The target is a DUF4364 family protein from Bacillota, and the sequence used here may cover just one of its domains. Its site is an exposed β-strand edge beside a largely hydrophobic helical surface.

Target sequence: MIHDENTNNKLLVLFVLEKLEMPVSEDLLLEMCSIDNNWIPYLYCKQVINEIIQSGLATKISSQSSRTPLVSLTSDGRICLAHFYNDIPLSTQDEVKEFVKQHRINYRKKQEFISDYFKNNDGSYTVSLKIMEVTQTLIDLKLVVATRAIATSIAANWNEKAPEVYRMLYEQLVEN

Starting binder, a 76-residue minibinder: HDDDDDDRGRRFRLDIEAKLFPKGGKYDVKLDQILSKYDKDGKLRVASVPASFEIESIDQLLEVILELVKEMVNKL

Co-folded model of the target and the binder:
């Protein structure tokens, strides 16, 4: 049963999720597997995604930064993939690895750009600015400023500035 | 599948602590930042560049931080 063509499509989607190493929206997963690479016809890919969720190989998780649920592997999905990994053709495995490596930033969950501020005991304010990916903090910036007005202004501008900061760092540190 | 570990060697973390002291419509800034990244051999590399400078607006702070990050990257 698990070795028919529908099973092969399920294994491919599980493999893609494992190589991404992050939850992604269903729409992004459909785009990658069907539209960008034509590994699975669109309607079959949509059906497969629903089936791996219903069977407990993947699950939907809530994200504060996304309006739609994200899809993530479960432990059962990882076990299934590990047992049947060799049923995925090596050429297909190589295509997935290369595509994910080239396009990782476009398929990660949108970075969460977090800003807040707190009053310190001495009357100054600390502004906390973060860029996070799922569970990992990439940038943690703490600014101590004298007034609430300055703290509010910095926190309000973070959403505009943070994406450029992230892109510049990624280009310097990951792509060189 | 050996090349899959390149993603772990490219992960980074940037920690910045900055204090802004108002001075006549400008700000004196003392800044400490630490950039860490794993190299291709799996060793953690760290660069730290403390800086003191003056800015006229908060927008200039982020521009200076980015320039300092470029310098830290070159030292890794």
């Amino acid at each position: 049963m698990i070795h028919d063509e529908n099973t092969n499509n399920k294994l491919l989607v599980l493999f893609v999720l494992e190589k991404l190493e992050m939850p992604v929206s269903e729409d992004l997963l459909l785009e990658m597997c069907s539209i960008d690479n034509n590994w699975i016809p669109y309607l079959y890919c949509k059906q497969v995604i629903n089936e791996i969720i219903q069977s407990g190989l993947a699950t939907k998780i809530s994200s504060q930064s996304s309006r739609t649920p994200l899809v993530s592997l479960t432990s059962d999905g990882r076990i299934c993939l590990a047992h049947f990994y060799n049923d995925i053709p090596l050429s297909t495995q190589d295509e997935v690895k290369e595509f994910v490596k080239q396009h990782r930033i476009n398929y990660r969950k949108k970075q969460e750009f977090i800003s807040d501020y707190f009053k310190n005991n001495d009357g100054s304010y600390t502004v906390s600015l973060k860029i996070m990916e799922v569970t990992q903090t990439l940038i943690d910036l703490k600014l101590v400023v004298a007034t609430r007005a300055i703290a509010t202004s910095i926190a309000a501008n973070w959403n505009e500035k943070a994406p450029e900061v992230y892109r510049m760092l990624y280009e310097q540190l990951v792509e060189n | 599948h050996d090349d899959d570990d390149d993603d772990r060697g490219r992960r980074f973390r940037l920690d910045i602590e900055a204090k802004l002291f108002p001075k006549g419509g400008k700000y004196d800034v003392k800044l400490d930042q630490i950039l860490s990244k794993y190299d291709k051999d799996g060793k953690l590399r760290v660069a730290s560049v403390p800086a003191s400078f003056e800015i006229e607006s908060i927008d200039q702070l982020l521009e200076v931080i980015l320039e300092l990050v470029k310098e830290m990257v070159n030292k890794l």

The binder's first strand pairs with the target's strand through backbone hydrogen bonds to L138, D140, K142 and V144. The binder's helix lies against target residues including I154, K161, M168 and L169. All structures and binding outcomes here come from computation, not from experiment. Each mutant is made from, and compared with, the best design so far, initially the starting binder.

## Mutant 1: F12W and A18L

Both mutations lie in the binder's first strand. F12 packs against target Y166, L169 and L173, while A18 makes backbone hydrogen bonds with target K142 and V144. Binding after F12W and A18L is predicted to be much weaker, and no reliable complex emerges. Either larger side chain could crowd the interface.

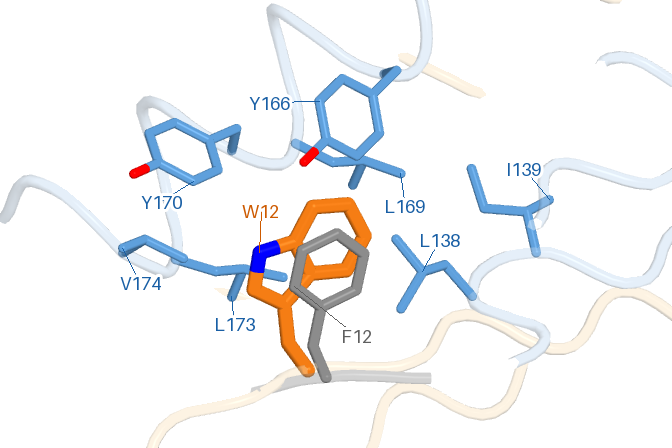
F12W overlaid on the earlier pose near target Y166, L169 and L173, with the old side chain gray, the new one orange and target residues blue. The close-ups each come from a single predicted structure, whose polar contacts are dashed; the text follows the consensus of the predictions, so the two can differ.

## Mutant 2: R13Y

R13, in the same strand, rests on target T137 and forms a salt bridge with target D140. The modelled effect of R13Y is strongly unfavorable, leaving the binder's placement uncertain. Tyrosine has no positive charge to pair with D140, which may account for part of the loss.

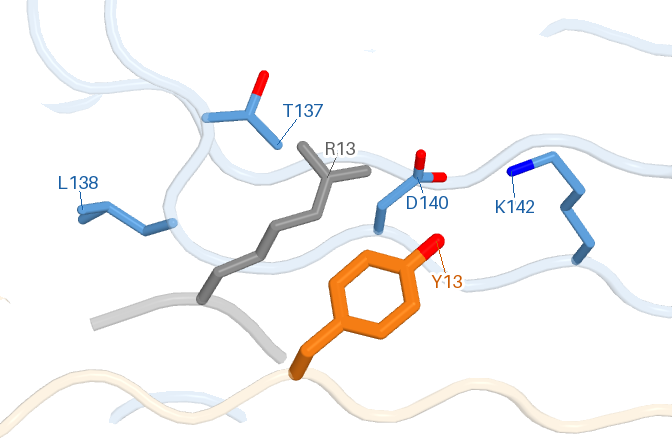
R13Y with target T137, L138, D140 and K142.

## Mutant 3: D6E and F12Y

D6E lengthens a loop residue with no stable target contact, and F12Y adds a hydroxyl to the ring that meets target Y166, L169 and L173. For this variant, predicted binding deteriorates sharply, and no dependable pose is found. A hydroxyl may be hard to bury among leucines, although D6E could also contribute.

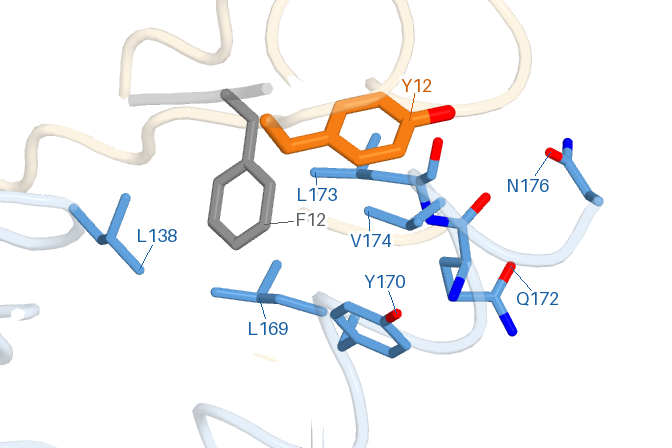
F12Y overlaid on the earlier pose near target L138, L169, Y170 and L173.

## Mutant 4: F12R and D15E

F12R puts a charge on the same hydrophobic patch. D15E lengthens a strand residue that sits close to the like-charged target D140. Binding after these mutations is computed to be far weaker, with no trustworthy model of the complex. Burying arginine is plausibly costly, and glutamate retains the potential repulsion, but the two effects cannot be separated.

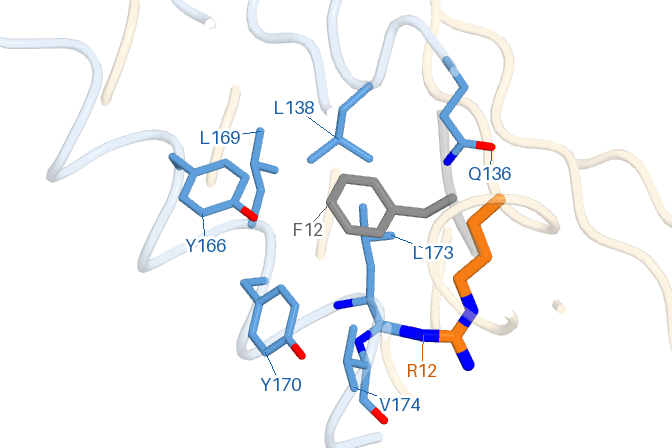
F12R with target L138, Y166, L169 and L173.

## Mutant 5: F12V and K19V

F12V shrinks the side chain on that patch, and K19V replaces a strand lysine lying against target V144. The pair is predicted to be highly unfavorable, and the binder finds no well-defined position. Valine may be too short to fill the space. Together, the F12 substitutions suggest that both shape and nonpolar character matter here, although each comes with a second mutation.

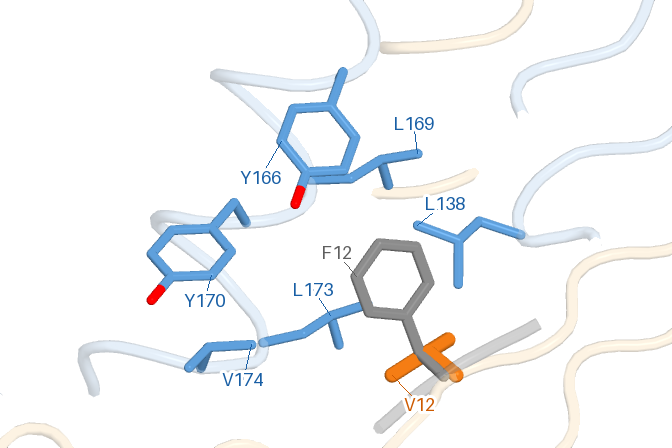
F12V overlaid on the earlier pose near target Y166, L169 and L173.

## Mutant 6: R13K

This mutation keeps the positive charge of R13, the partner of target T137 and D140. For the R13K variant, modelled binding deteriorates. The pose shifts, and K13 still meets T137 but forms no salt bridge. Charge alone appears insufficient, perhaps because arginine's longer reach and broad guanidinium group suit D140 better.

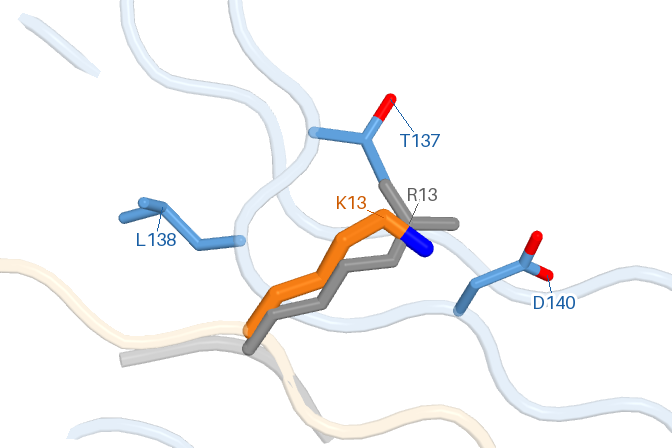
R13K with target T137, L138 and D140.

## Mutant 7: D5I and L62Y

D5 is a loop residue without a lasting contact, and L62, in the binder's helix, packs against target K161. Binding after D5I and L62Y is predicted to be much stronger, and both mutations are carried forward.

Y62 touches target L141, W158, K161 and V165, whereas I5 only grazes target V174. The pose shifts, and binder V73 loses contact with target L173. The aromatic ring plausibly fills a hydrophobic recess between the target's strand and helices that leucine leaves partly empty, though this mutant alone cannot assign the credit.

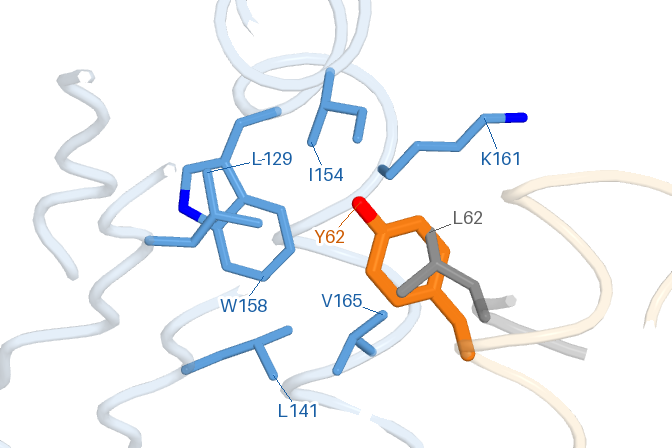
L62Y with target L141, W158, K161 and V165.

## Mutant 8: L14H

Strand residue L14 makes backbone hydrogen bonds with target L138 and D140, and its side chain meets target L169. L14H is strongly unfavorable in the prediction, which yields no reliable pose. A polar imidazole probably suits this nonpolar contact poorly and may disturb the strand pairing as well.

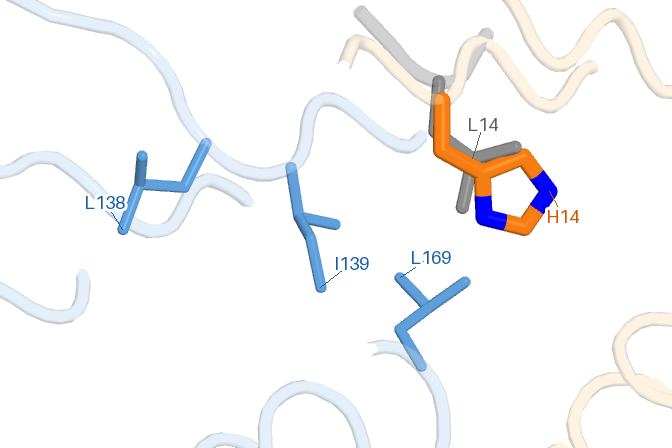
L14H with target L138, I139 and L169.

## Mutant 9: I5D and V64I

I5D restores the original aspartate at the position that brushes target V174, and V64I alters a helix residue with no persistent target contact. For this variant, computed binding is essentially unchanged, and neither mutation is kept. The pose shifts, and neither new residue engages the target steadily. Since I5 appears dispensable, the gain in mutant 7 most likely comes from Y62.

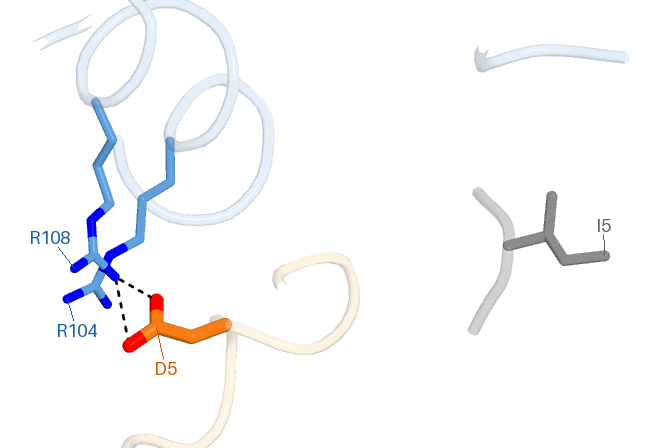
I5D with target R104 and R108, the old binder overlaid on the new pose.

## Mutant 10: R11H

R11, in the loop just before the first strand, donates a hydrogen bond to target Q136. Binding after R11H is expected to be about the same, so R11 stays. H11 packs against Q136 instead, the pose moves, and binder F12 loses a contact with target I139. The hydrogen bond seems either minor or replaceable by packing.

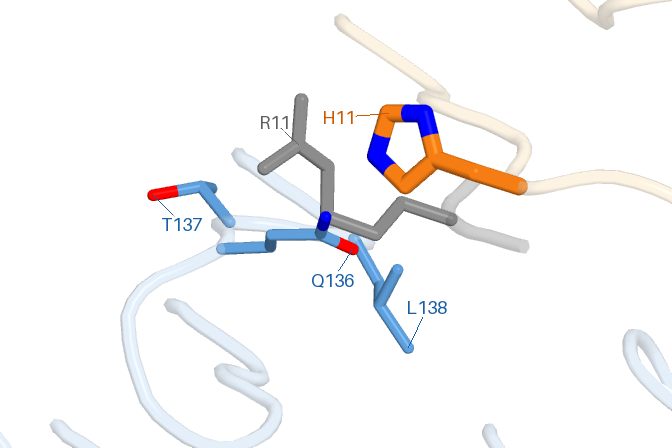
R11H with target Q136, T137 and L138.

## Mutant 11: R13E

This mutation reverses the charge of the residue that rests on target T137 and pairs with target D140. Its predicted effect is unfavorable. In a shifted pose, E13 only skims target T137 and L138. Loss of the salt bridge is the likely common thread among the R13 substitutions, but it does not explain why tyrosine, tried in an earlier background, costs more.

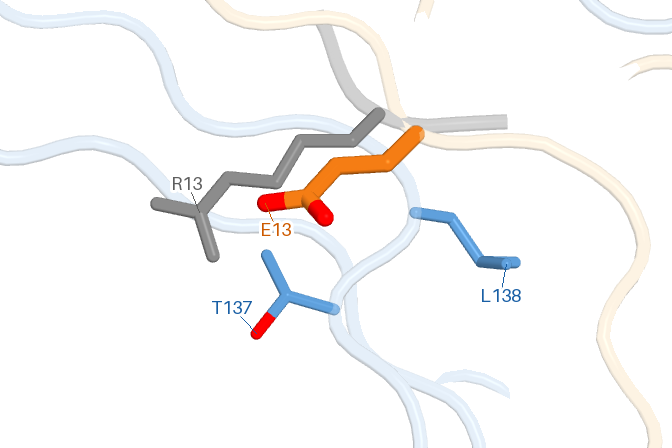
R13E with target T137 and L138, the old binder overlaid on the new pose.

## Mutant 12: D6E and Y62N

D6 has no stable contact, while Y62 lies against target L141, W158, K161 and V165. For the D6E and Y62N variant, predicted binding deteriorates greatly, and no credible complex is obtained. Small, polar asparagine would leave the recess unfilled, which is the likelier cause, although D6E is never tested alone.

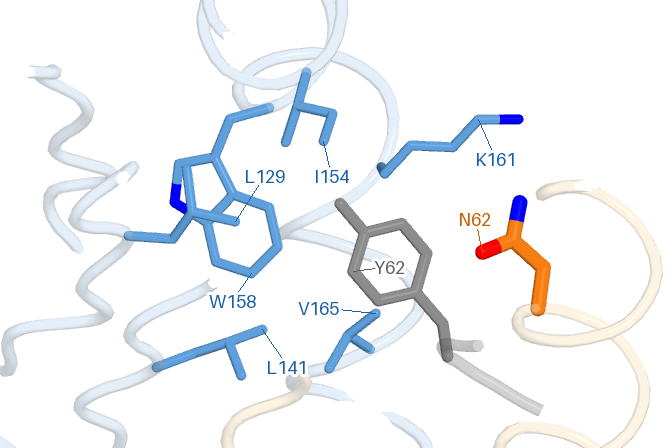
Y62N overlaid on the earlier pose near target L141, W158, K161 and V165.

## Mutant 13: I5L

I5L swaps the loop isoleucine that grazes target V174 for its isomer. Binding after I5L is modelled as about the same, and I5 is retained. The pose shifts and L5 makes no lasting contact, again suggesting that this position contributes little.

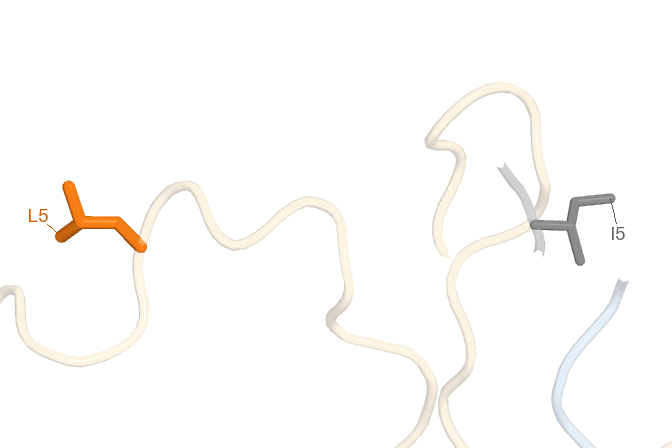
I5L, the old binder overlaid on the new pose, with no target residue near enough to draw.

## Mutant 14: K19Y

K19, in the first strand, lies against target V144. K19Y has no appreciable predicted effect and is not adopted. Y19 keeps the V144 contact, while the pose shifts and binder F12 parts from target I139. Either the lysine's hydrocarbon stem or an aromatic ring can apparently supply this packing.

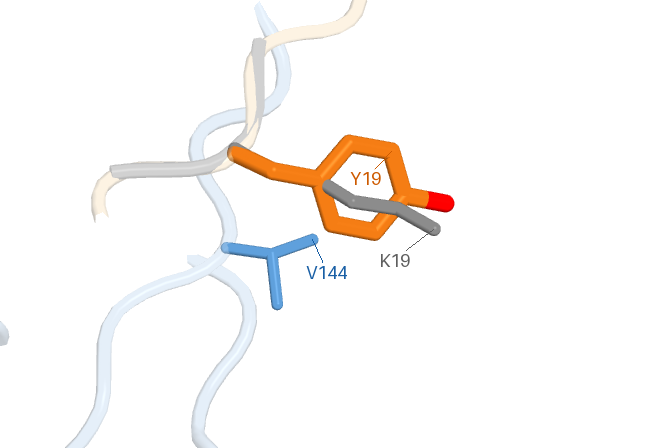
K19Y with target V144.

## Mutant 15: I16V

Strand residue I16 makes backbone hydrogen bonds with target D140 and K142 and packs against target L141. For the I16V variant, predicted binding improves, and the mutation is carried forward.

V16 keeps the same contacts, but the pose shifts. Binder F12 gains target L169 and loses target I139, binder V69 trades target L173 for Q172, and binder I65 leaves target L141. Valine retains the β-branching that suits a strand, and having one carbon fewer may let the surfaces settle together differently. The contacts alone do not show why that is preferred.

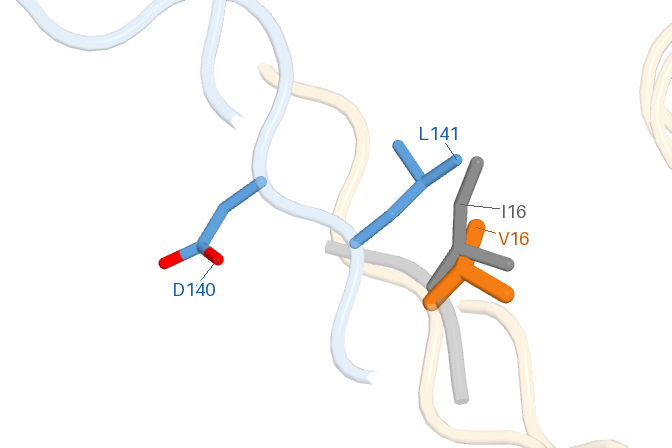
I16V with target D140 and L141.

## Mutant 16: L20E

L20 extends the strand pairing through a backbone hydrogen bond with target V144, and its side chain meets target V145. Binding after L20E is computed to be far weaker, with no dependable pose. A carboxylate on this nonpolar surface would probably give up water without gaining a partner.

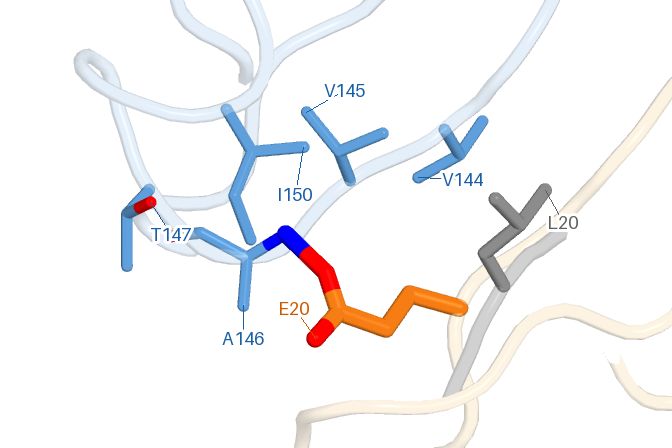
L20E with target V144, V145, A146 and I150.

## Mutant 17: D7R

Loop residue D7 forms a salt bridge with target R104 in the starting complex but has no steady contact in the best design so far. D7R is predicted to be roughly neutral and is not kept. R7 makes only glancing contact with target R78, so the charge reversal is probably too peripheral to matter.

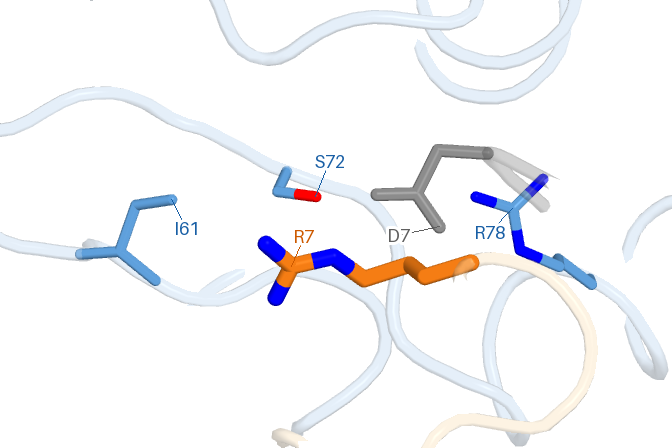
D7R with target I61, S72 and R78, the old binder overlaid on the new pose.

## Mutant 18: R8I and E17D

R8 is a loop residue with no persistent contact, and strand residue E17 lightly touches target K142. For the R8I and E17D variant, modelled binding remains much as before, and neither mutation is adopted. I8 finds no steady partner and D17 still just brushes K142, consistent with a minor role for both side chains.

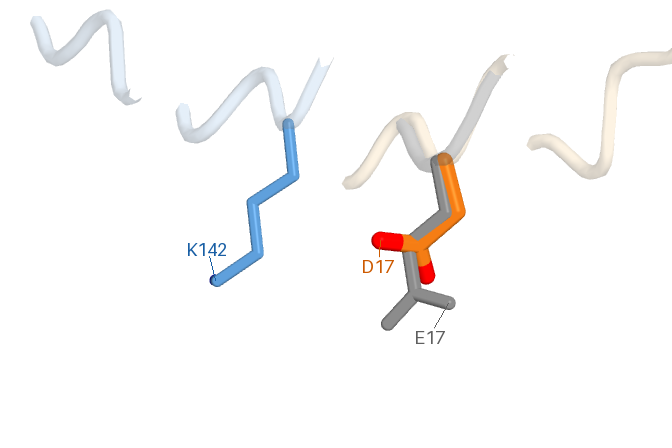
E17D with target K142.

## The final design

The best design overall is mutant 15, which carries D5I, L62Y and I16V. Its interface is modelled with confidence, and its predicted binding is much stronger than that of the starting binder.

Final sequence: HDDDIDDRGRRFRLDVEAKLFPKGGKYDVKLDQILSKYDKDGKLRVASVPASFEIESIDQLYEVILELVKEMVNKL

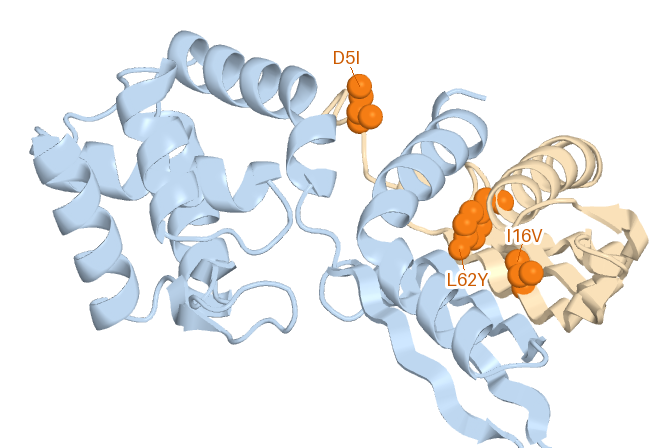
The final complex, with the target pale blue, the binder pale orange and side chains that differ from the start as orange spheres.

## What this target wants

The predictions favor a binder strand that pairs with the target's backbone from L138 to V144, using binder positions 14, 16, 18 and 20. They favor leucine at 14 and 20, against target L169 and V145, and valine over isoleucine at 16, against target L141. Phenylalanine at 12, which finally meets target L138, L169 and L173, and alanine at 18 appear worth keeping, though both are changed only in double mutants. At 13, arginine paired with target D140 outperforms every alternative tried.

On the binder's helix, the predictions favor a large aromatic side chain at 62, with tyrosine reaching target L141, W158, K161 and V165. Binder I58, L61, L66 and V69 add untested nonpolar contacts around it. Positions 5, 7, 8, 11, 17, 19 and 64 tolerate the alternatives examined in designs containing Y62, with no clear gain. The changes to avoid, on these predictions, are polar or charged side chains at 14 and 20, loss of the R13 salt bridge, and probably any replacement of F12 or a small polar residue at 62.